The binder covers a patch of loops and helices on a bacterial YkgJ family cysteine cluster protein, where aromatic side chains lie among a few charged ones. The binder is a nanobody of 126 residues, numbered sequentially along the chain rather than by an antibody scheme.

Target sequence: MIREAGSSGVGQAVAAAERLDSILGKRIKKDPLLSSLLEEYRAAIARSRLAMEKSGMVGICASCALDEPGGCCFRDVEEWYDPVLLLVNRLLGVALPDRREVAGNCMFLGRRGCRIQARYHFCVNFLCPGIKETITGPMMEEVMRTSGEELLKGAELEYTLRIWVKQHGLAPDSGLPLA

Starting binder: QVQLVESGGGPVEAGGSLRLSCAASGRTSSIFAMAWFRQAPGKEREFLSVLIVSEGKPSIADSVKGRFTMSRDPAKITVYLQMNGLKPEDTAVYYCAALYDWSYIGSRKPEKYGDWGQGTQVTVSS

At the outset, the binder's CDR2 and CDR3 loops make most of the contact. Every structure and every effect on binding here is computed, not measured. Each round alters the running best, which begins as the starting binder.

## Round 1: position 102

Is binding lost with Trp102 to Pro? No, it is predicted to be preserved. In CDR3, the tryptophan lies against the target's Phe126, Cys128 and Pro129, whereas proline reaches only Phe126. The salt bridge from binder Arg108 to target Asp76 also goes. The large ring seems dispensable, but with no gain the change is not kept.

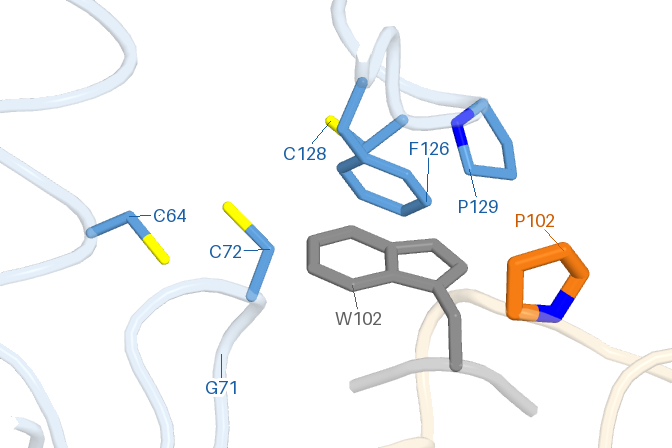
Trp102 to Pro, with the old side chain in gray, the new in orange, and target residues including Phe126, Cys128 and Pro129 in blue. In every panel, a dashed line is a polar contact in that particular model; a bond that most other predictions lack is treated as absent in the text.

## Round 2: positions 52 and 55

If we introduce Ile52 to Val and Glu55 to Arg, should the binder improve? No, expect a steep decline. In CDR2, Ile52 rests on target Phe74 and Phe122, while Glu55 hydrogen-bonds to target Tyr120 and His121. The variant cannot be placed reliably. Reversing the charge may spoil those bonds, though neither change is tested alone.

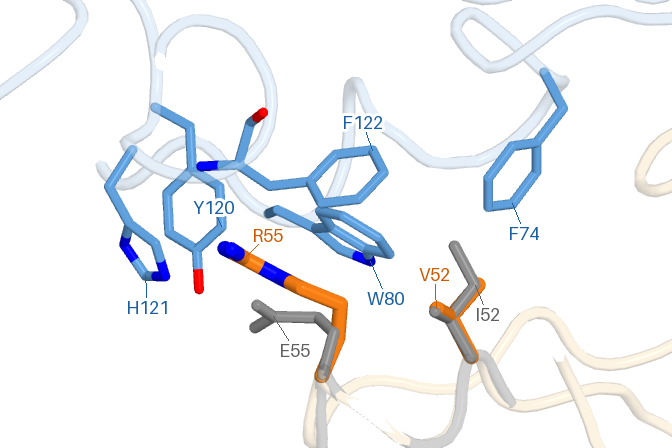
Ile52 to Val and Glu55 to Arg, laid onto the earlier pose near target Phe74, Tyr120, His121 and Phe122.

## Round 3: positions 59 and 107

Is it true that Ser59 to Thr with Ser107 to Phe would impair recognition? True, predicted recognition suffers badly. Ser59 in CDR2 hydrogen-bonds to target Asp76, and Ser107 in CDR3 grazes target Pro69. With both enlarged, no trustworthy pose emerges, perhaps because one or both sites lack room.

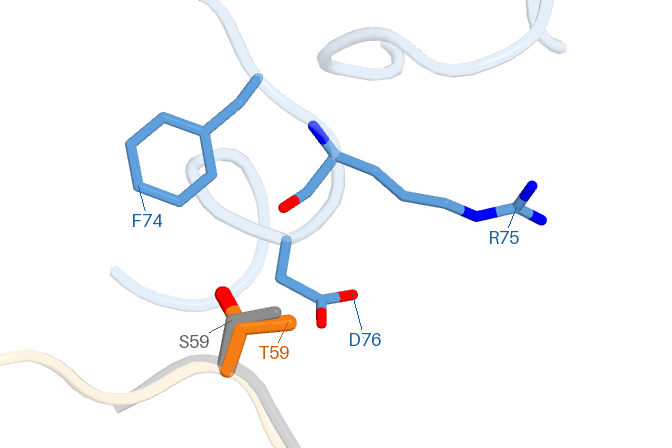
Ser59 to Thr, laid onto the earlier pose beside target Phe74, Arg75 and Asp76.

## Round 4: position 59

Suppose Ser59 to Asp is introduced: what happens to binding? It is predicted to weaken greatly, with no dependable pose. A carboxylate replaces the hydroxyl bonded to target Asp76, so charge repulsion may compound a poorer fit.

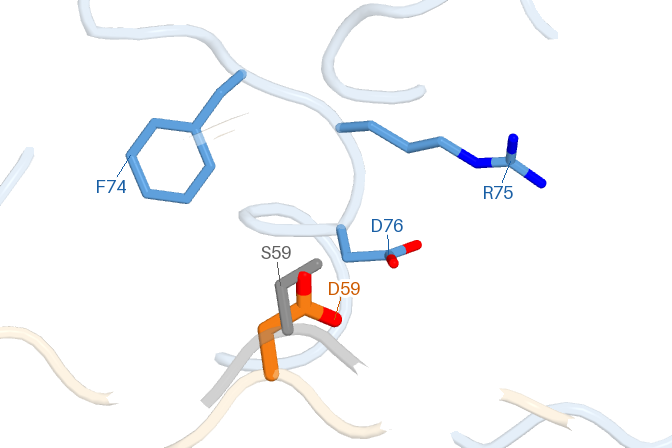
Ser59 to Asp beside target Phe74, Arg75 and Asp76.

## Round 5: position 55

Does Glu55 to Thr enhance affinity, reduce it or leave it alone? It reduces predicted affinity. Glutamate leans on target Trp80 and Tyr120 and hydrogen-bonds to Tyr120 and His121, while the shorter threonine only brushes Tyr120. The binder shifts, and its Ser59 loses the bond to target Asp76.

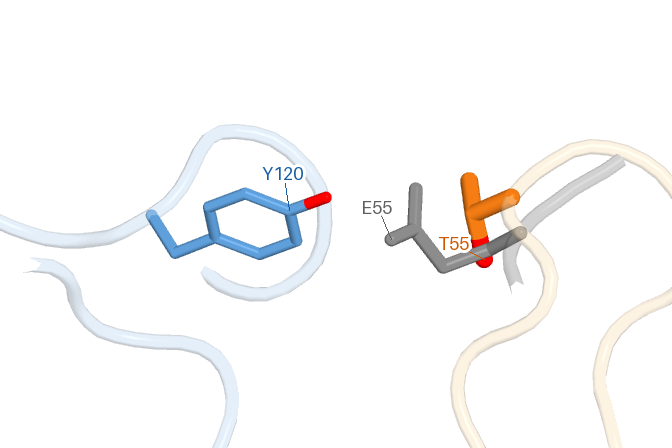
Glu55 to Thr near target Tyr120, with the old binder laid onto the new pose.

## Round 6: position 55

Is binding lost with Glu55 to Asn? Yes, predicted binding declines. Asparagine can form hydrogen bonds, yet it too scarcely reaches target Tyr120, and the binder again shifts. The site probably needs glutamate's length, its charge or both.

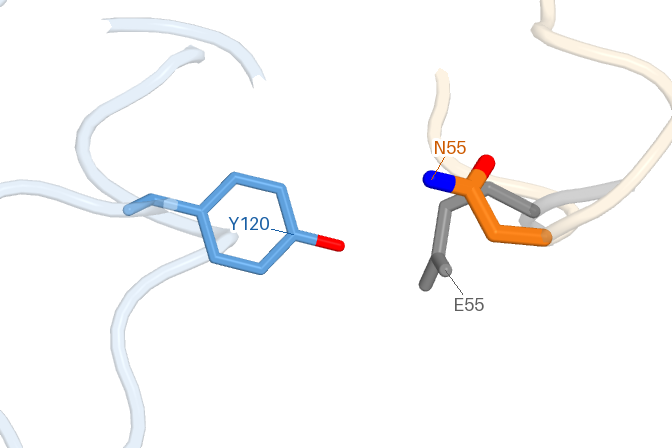
Glu55 to Asn near target Tyr120, with the old binder laid onto the new pose.

## Round 7: position 108

Should we expect Arg108 to Asn to improve the binder? No, expect a large decline. This CDR3 arginine forms a salt bridge with target Asp76, which a short, neutral amide cannot replace, and the variant finds no convincing pose. That bridge disappears harmlessly in round 1, however, so its loss is an incomplete explanation.

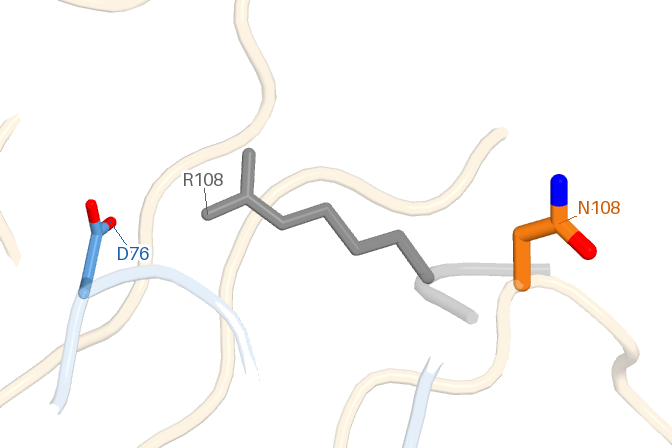
Arg108 to Asn beside target Asp76.

## Round 8: position 58

Is it true that Pro58 to Thr would impair recognition? Not true; recognition is predicted to improve, and this becomes the running best. In CDR2, proline only skims target Trp80, whereas threonine hydrogen-bonds to it through the binder's backbone. Removing the proline ring may free the backbone to make that bond. Binder Ile52 also gains contact with Trp80, and binder Ser107 bonds to target Glu68.

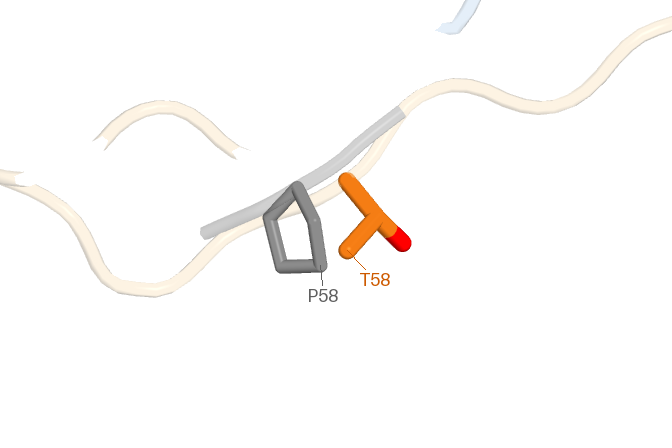
Pro58 to Thr, with no target residue close enough to be drawn.

## Round 9: position 107

Suppose Ser107 to Gly is introduced: how does binding respond? It is expected to weaken sharply. Serine bonds to target Glu68 and rests on Pro69, but glycine merely grazes target Gly70. The backbone bonds from binder Thr58 and Arg108 go too, suggesting that a more flexible loop unsettles the wider interface.

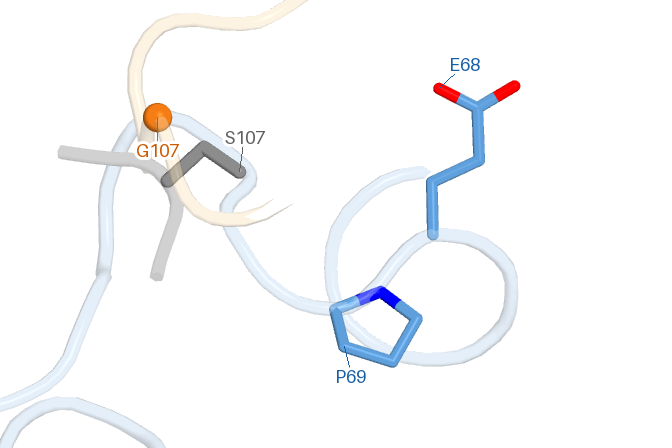
Ser107 to Gly beside target Glu68 and Pro69.

## Round 10: positions 102 and 105

Is Trp102 to Glu with Ile105 to Val affinity-enhancing, affinity-reducing or neutral? Affinity-enhancing, by prediction, and both changes join the running best. Position 102 trades contact with target Phe122 and Phe126 for a salt bridge to target Lys132. Position 105, also in CDR3, moves from Phe126 to target Phe74 and Phe122. Between them, binder Ser103 gains hydrogen bonds to Lys132 and the backbone of target Leu127. These polar links plausibly help, but neither change can take sole credit.

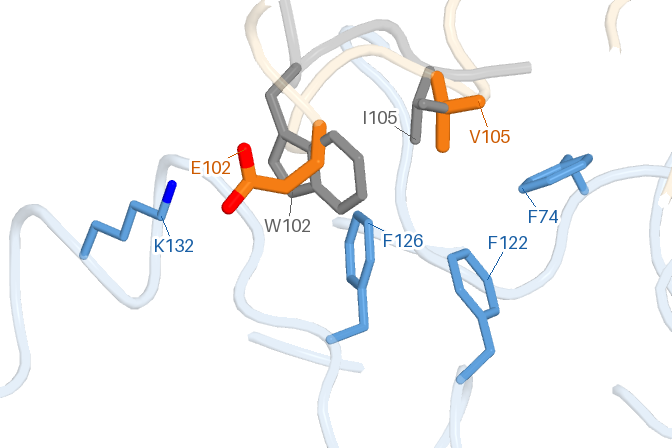
Trp102 to Glu and Ile105 to Val among target Phe74, Phe122, Phe126 and Lys132.

## Round 11: positions 57 and 58

Would Lys57 to Ile with Thr58 to Ser impair recognition? Yes, the predicted impairment is severe. Lysine lies against target Trp80, and isoleucine adds target Tyr120 and Phe122, but serine loses the backbone bond to Trp80. The pose shifts, and binder Glu55 lets go of its bond to Tyr120. Extra hydrophobic contact apparently cannot repay the lost bonds.

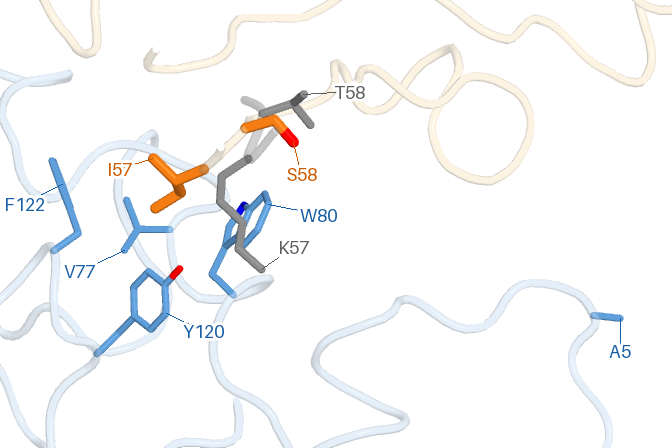
Lys57 to Ile and Thr58 to Ser near target Trp80, Tyr120 and Phe122.

## Round 12: positions 102 and 105

If we introduce Glu102 to Asn and Val105 to Ala, should the binder improve? No, expect a decline. Neutral asparagine settles on target Phe126 in place of the salt bridge to Lys132. Alanine keeps target Phe74 but swaps Phe122 for Phe126. Lost charge and reduced bulk could both contribute.

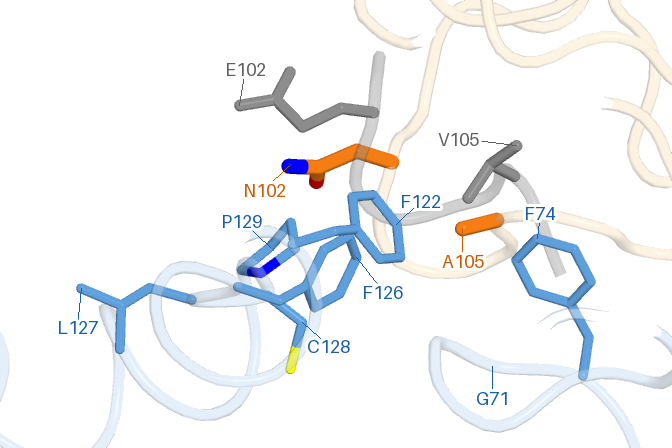
Glu102 to Asn and Val105 to Ala near target Phe74, Phe122 and Phe126.

## Round 13: positions 52 and 108

Is it true that Ile52 to Thr with Arg108 to Ala would impair recognition? True, modelled recognition worsens. Isoleucine sits against target Trp80 and Phe122, while the smaller, polar threonine hardly meets Trp80. Arg108 by now only brushes target Arg75, and alanine only brushes target Glu68. That points toward position 52 without isolating it.

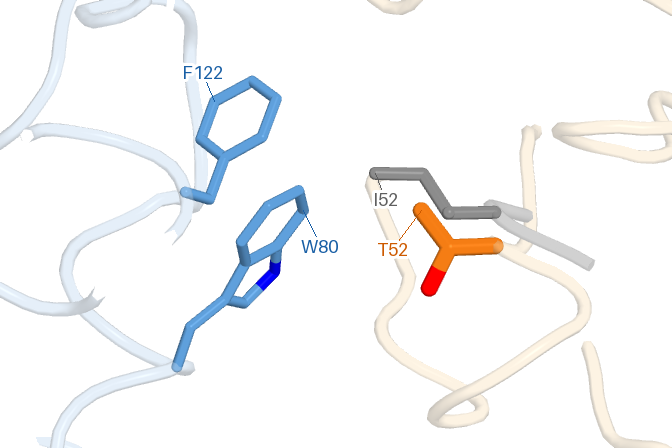
Ile52 to Thr beside target Trp80 and Phe122.

## Round 14: positions 57 and 103

Suppose Lys57 to Tyr and Ser103 to Leu are introduced: what happens? Predicted binding falls steeply, leaving no reliable pose. Ser103 touches target Pro129 and bonds to Leu127 and Lys132, a polar role that leucine seems ill suited to fill. Tyrosine may also crowd target Trp80, where the lysine rests.

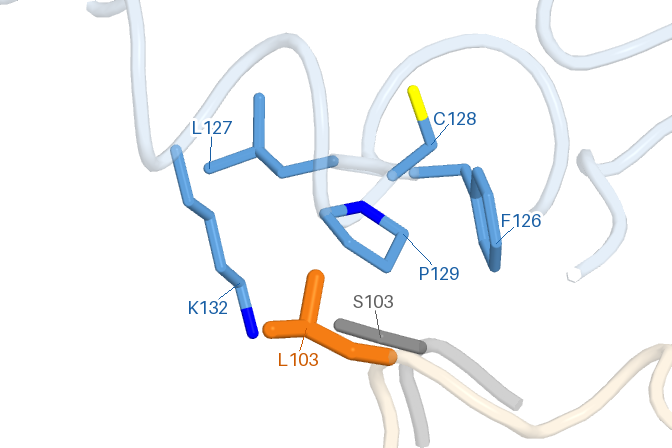
Ser103 to Leu, laid onto the earlier pose near target Leu127, Pro129 and Lys132.

## Round 15: positions 103 and 104

Does Ser103 to Trp with Tyr104 to Ile raise, lower or preserve affinity? It greatly lowers computed affinity, and the binder's placement becomes uncertain. Both original CDR3 residues lie against target Pro129. A bulky replacement for the serine is again a suspect, though again it comes with a second change.

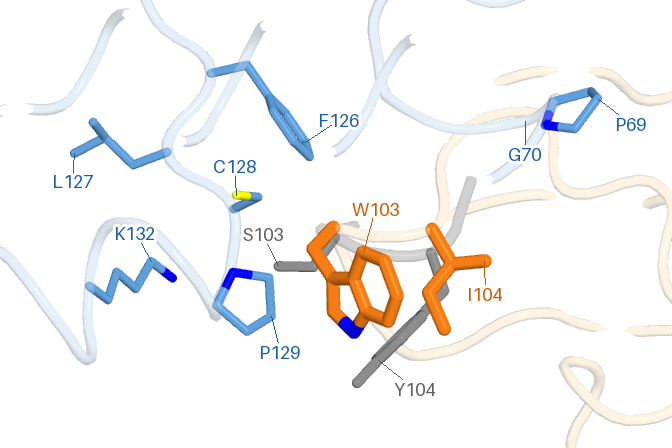
Ser103 to Trp and Tyr104 to Ile near target Leu127, Pro129 and Lys132.

## Round 16: position 59

Is binding lost with Ser59 to Lys? Yes, predicted binding drops sharply. Serine now nestles against target Phe74 and Asp76 and bonds to the backbone of Arg75; lysine retains only Phe74. In the binder's framework, Ile60 loses its backbone bond to Asp76, and Asp62 its salt bridge to Arg75. Since both charges fare badly here, small size probably matters most.

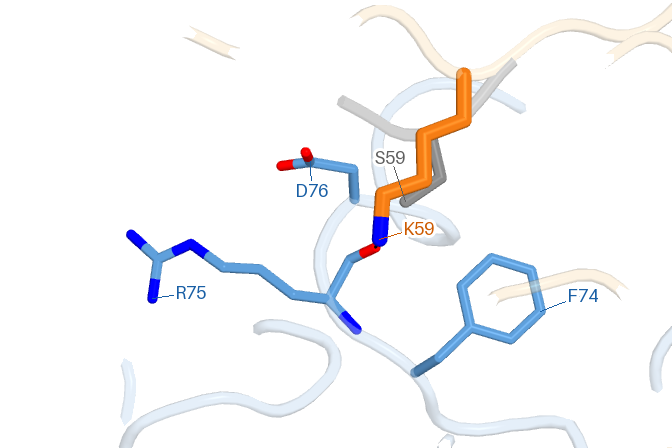
Ser59 to Lys beside target Phe74, Arg75 and Asp76.

## Round 17: positions 32 and 109

Should Phe32 to Lys with Lys109 to Tyr improve the binder? No, expect a large decline. Position 32 in CDR1 gives up a faint touch on target Phe122. Position 109 in CDR3, previously without a steady partner, meets target Glu68 and Pro69. Meanwhile binder Glu55 and Thr58 lose their bonds to target Tyr120 and Trp80, which may outweigh the new contact.

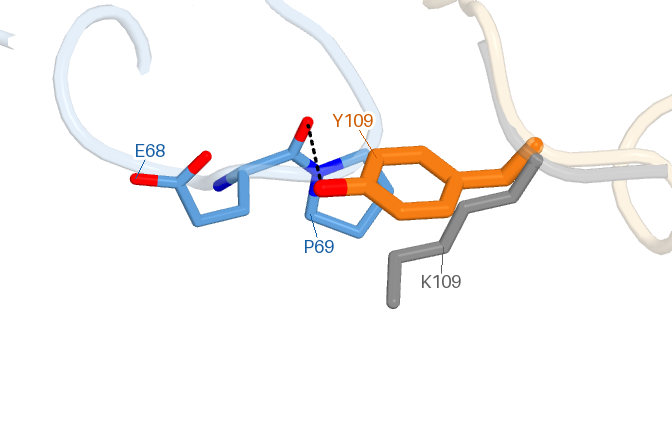
Lys109 to Tyr near target Glu68 and Pro69, with the old binder laid onto the new pose.

## Round 18: positions 58 and 106

Would Thr58 to Pro with Gly106 to Phe impair recognition? Yes, severely, according to the prediction. Restoring proline removes the backbone bond to target Trp80. In CDR3, glycine only skims the surface, while phenylalanine presses on target Cys72, Phe74, Phe122 and Phe126. Binder Val105 loses Phe74, and binder Ser59 and Asp62 lose their links to target Arg75. The ring may displace its neighbors, but its effect cannot be separated from the proline's.

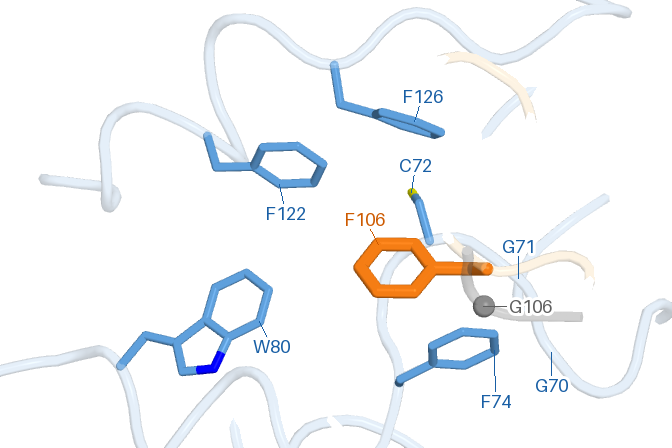
Gly106 to Phe among target Cys72, Phe74, Phe122 and Phe126.

## The overall best

Which design comes out ahead? It is the one from round 10, carrying Pro58 to Thr, Trp102 to Glu and Ile105 to Val. It is predicted to bind far better than the start, with moderate confidence in its modelled interface.

Final binder: QVQLVESGGGPVEAGGSLRLSCAASGRTSSIFAMAWFRQAPGKEREFLSVLIVSEGKTSIADSVKGRFTMSRDPAKITVYLQMNGLKPEDTAVYYCAALYDESYVGSRKPEKYGDWGQGTQVTVSS

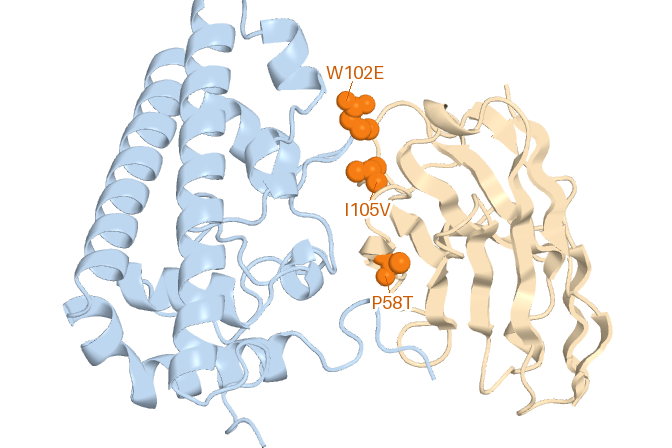
The whole final complex, with the target in pale blue, the binder in pale orange and the side chains that differ from the start as orange spheres.

What does this target want from a binder? The predictions favor modest hydrophobic side chains, Ile52 and Val105, against the aromatic patch of target Phe74, Trp80 and Phe122. Around them they favor well-placed polar groups: Glu55 reaching target Tyr120 and His121, Thr58 offering its backbone to Trp80, and a small Ser59 beside target Arg75 and Asp76, supported by framework salt bridges from Asp62 and Lys65. In CDR3 they favor an acidic Glu102 and a small, polar Ser103 facing target Lys132, with serine kept at 107.

They disfavor shortening Glu55, putting a charge at 59 and, at least in the starting binder, replacing Arg108 with asparagine. Bulk at binder positions 103, 106 and 107 also looks risky, though that evidence comes from paired changes. Above all, they warn against gaining hydrophobic contact at the cost of established hydrogen bonds.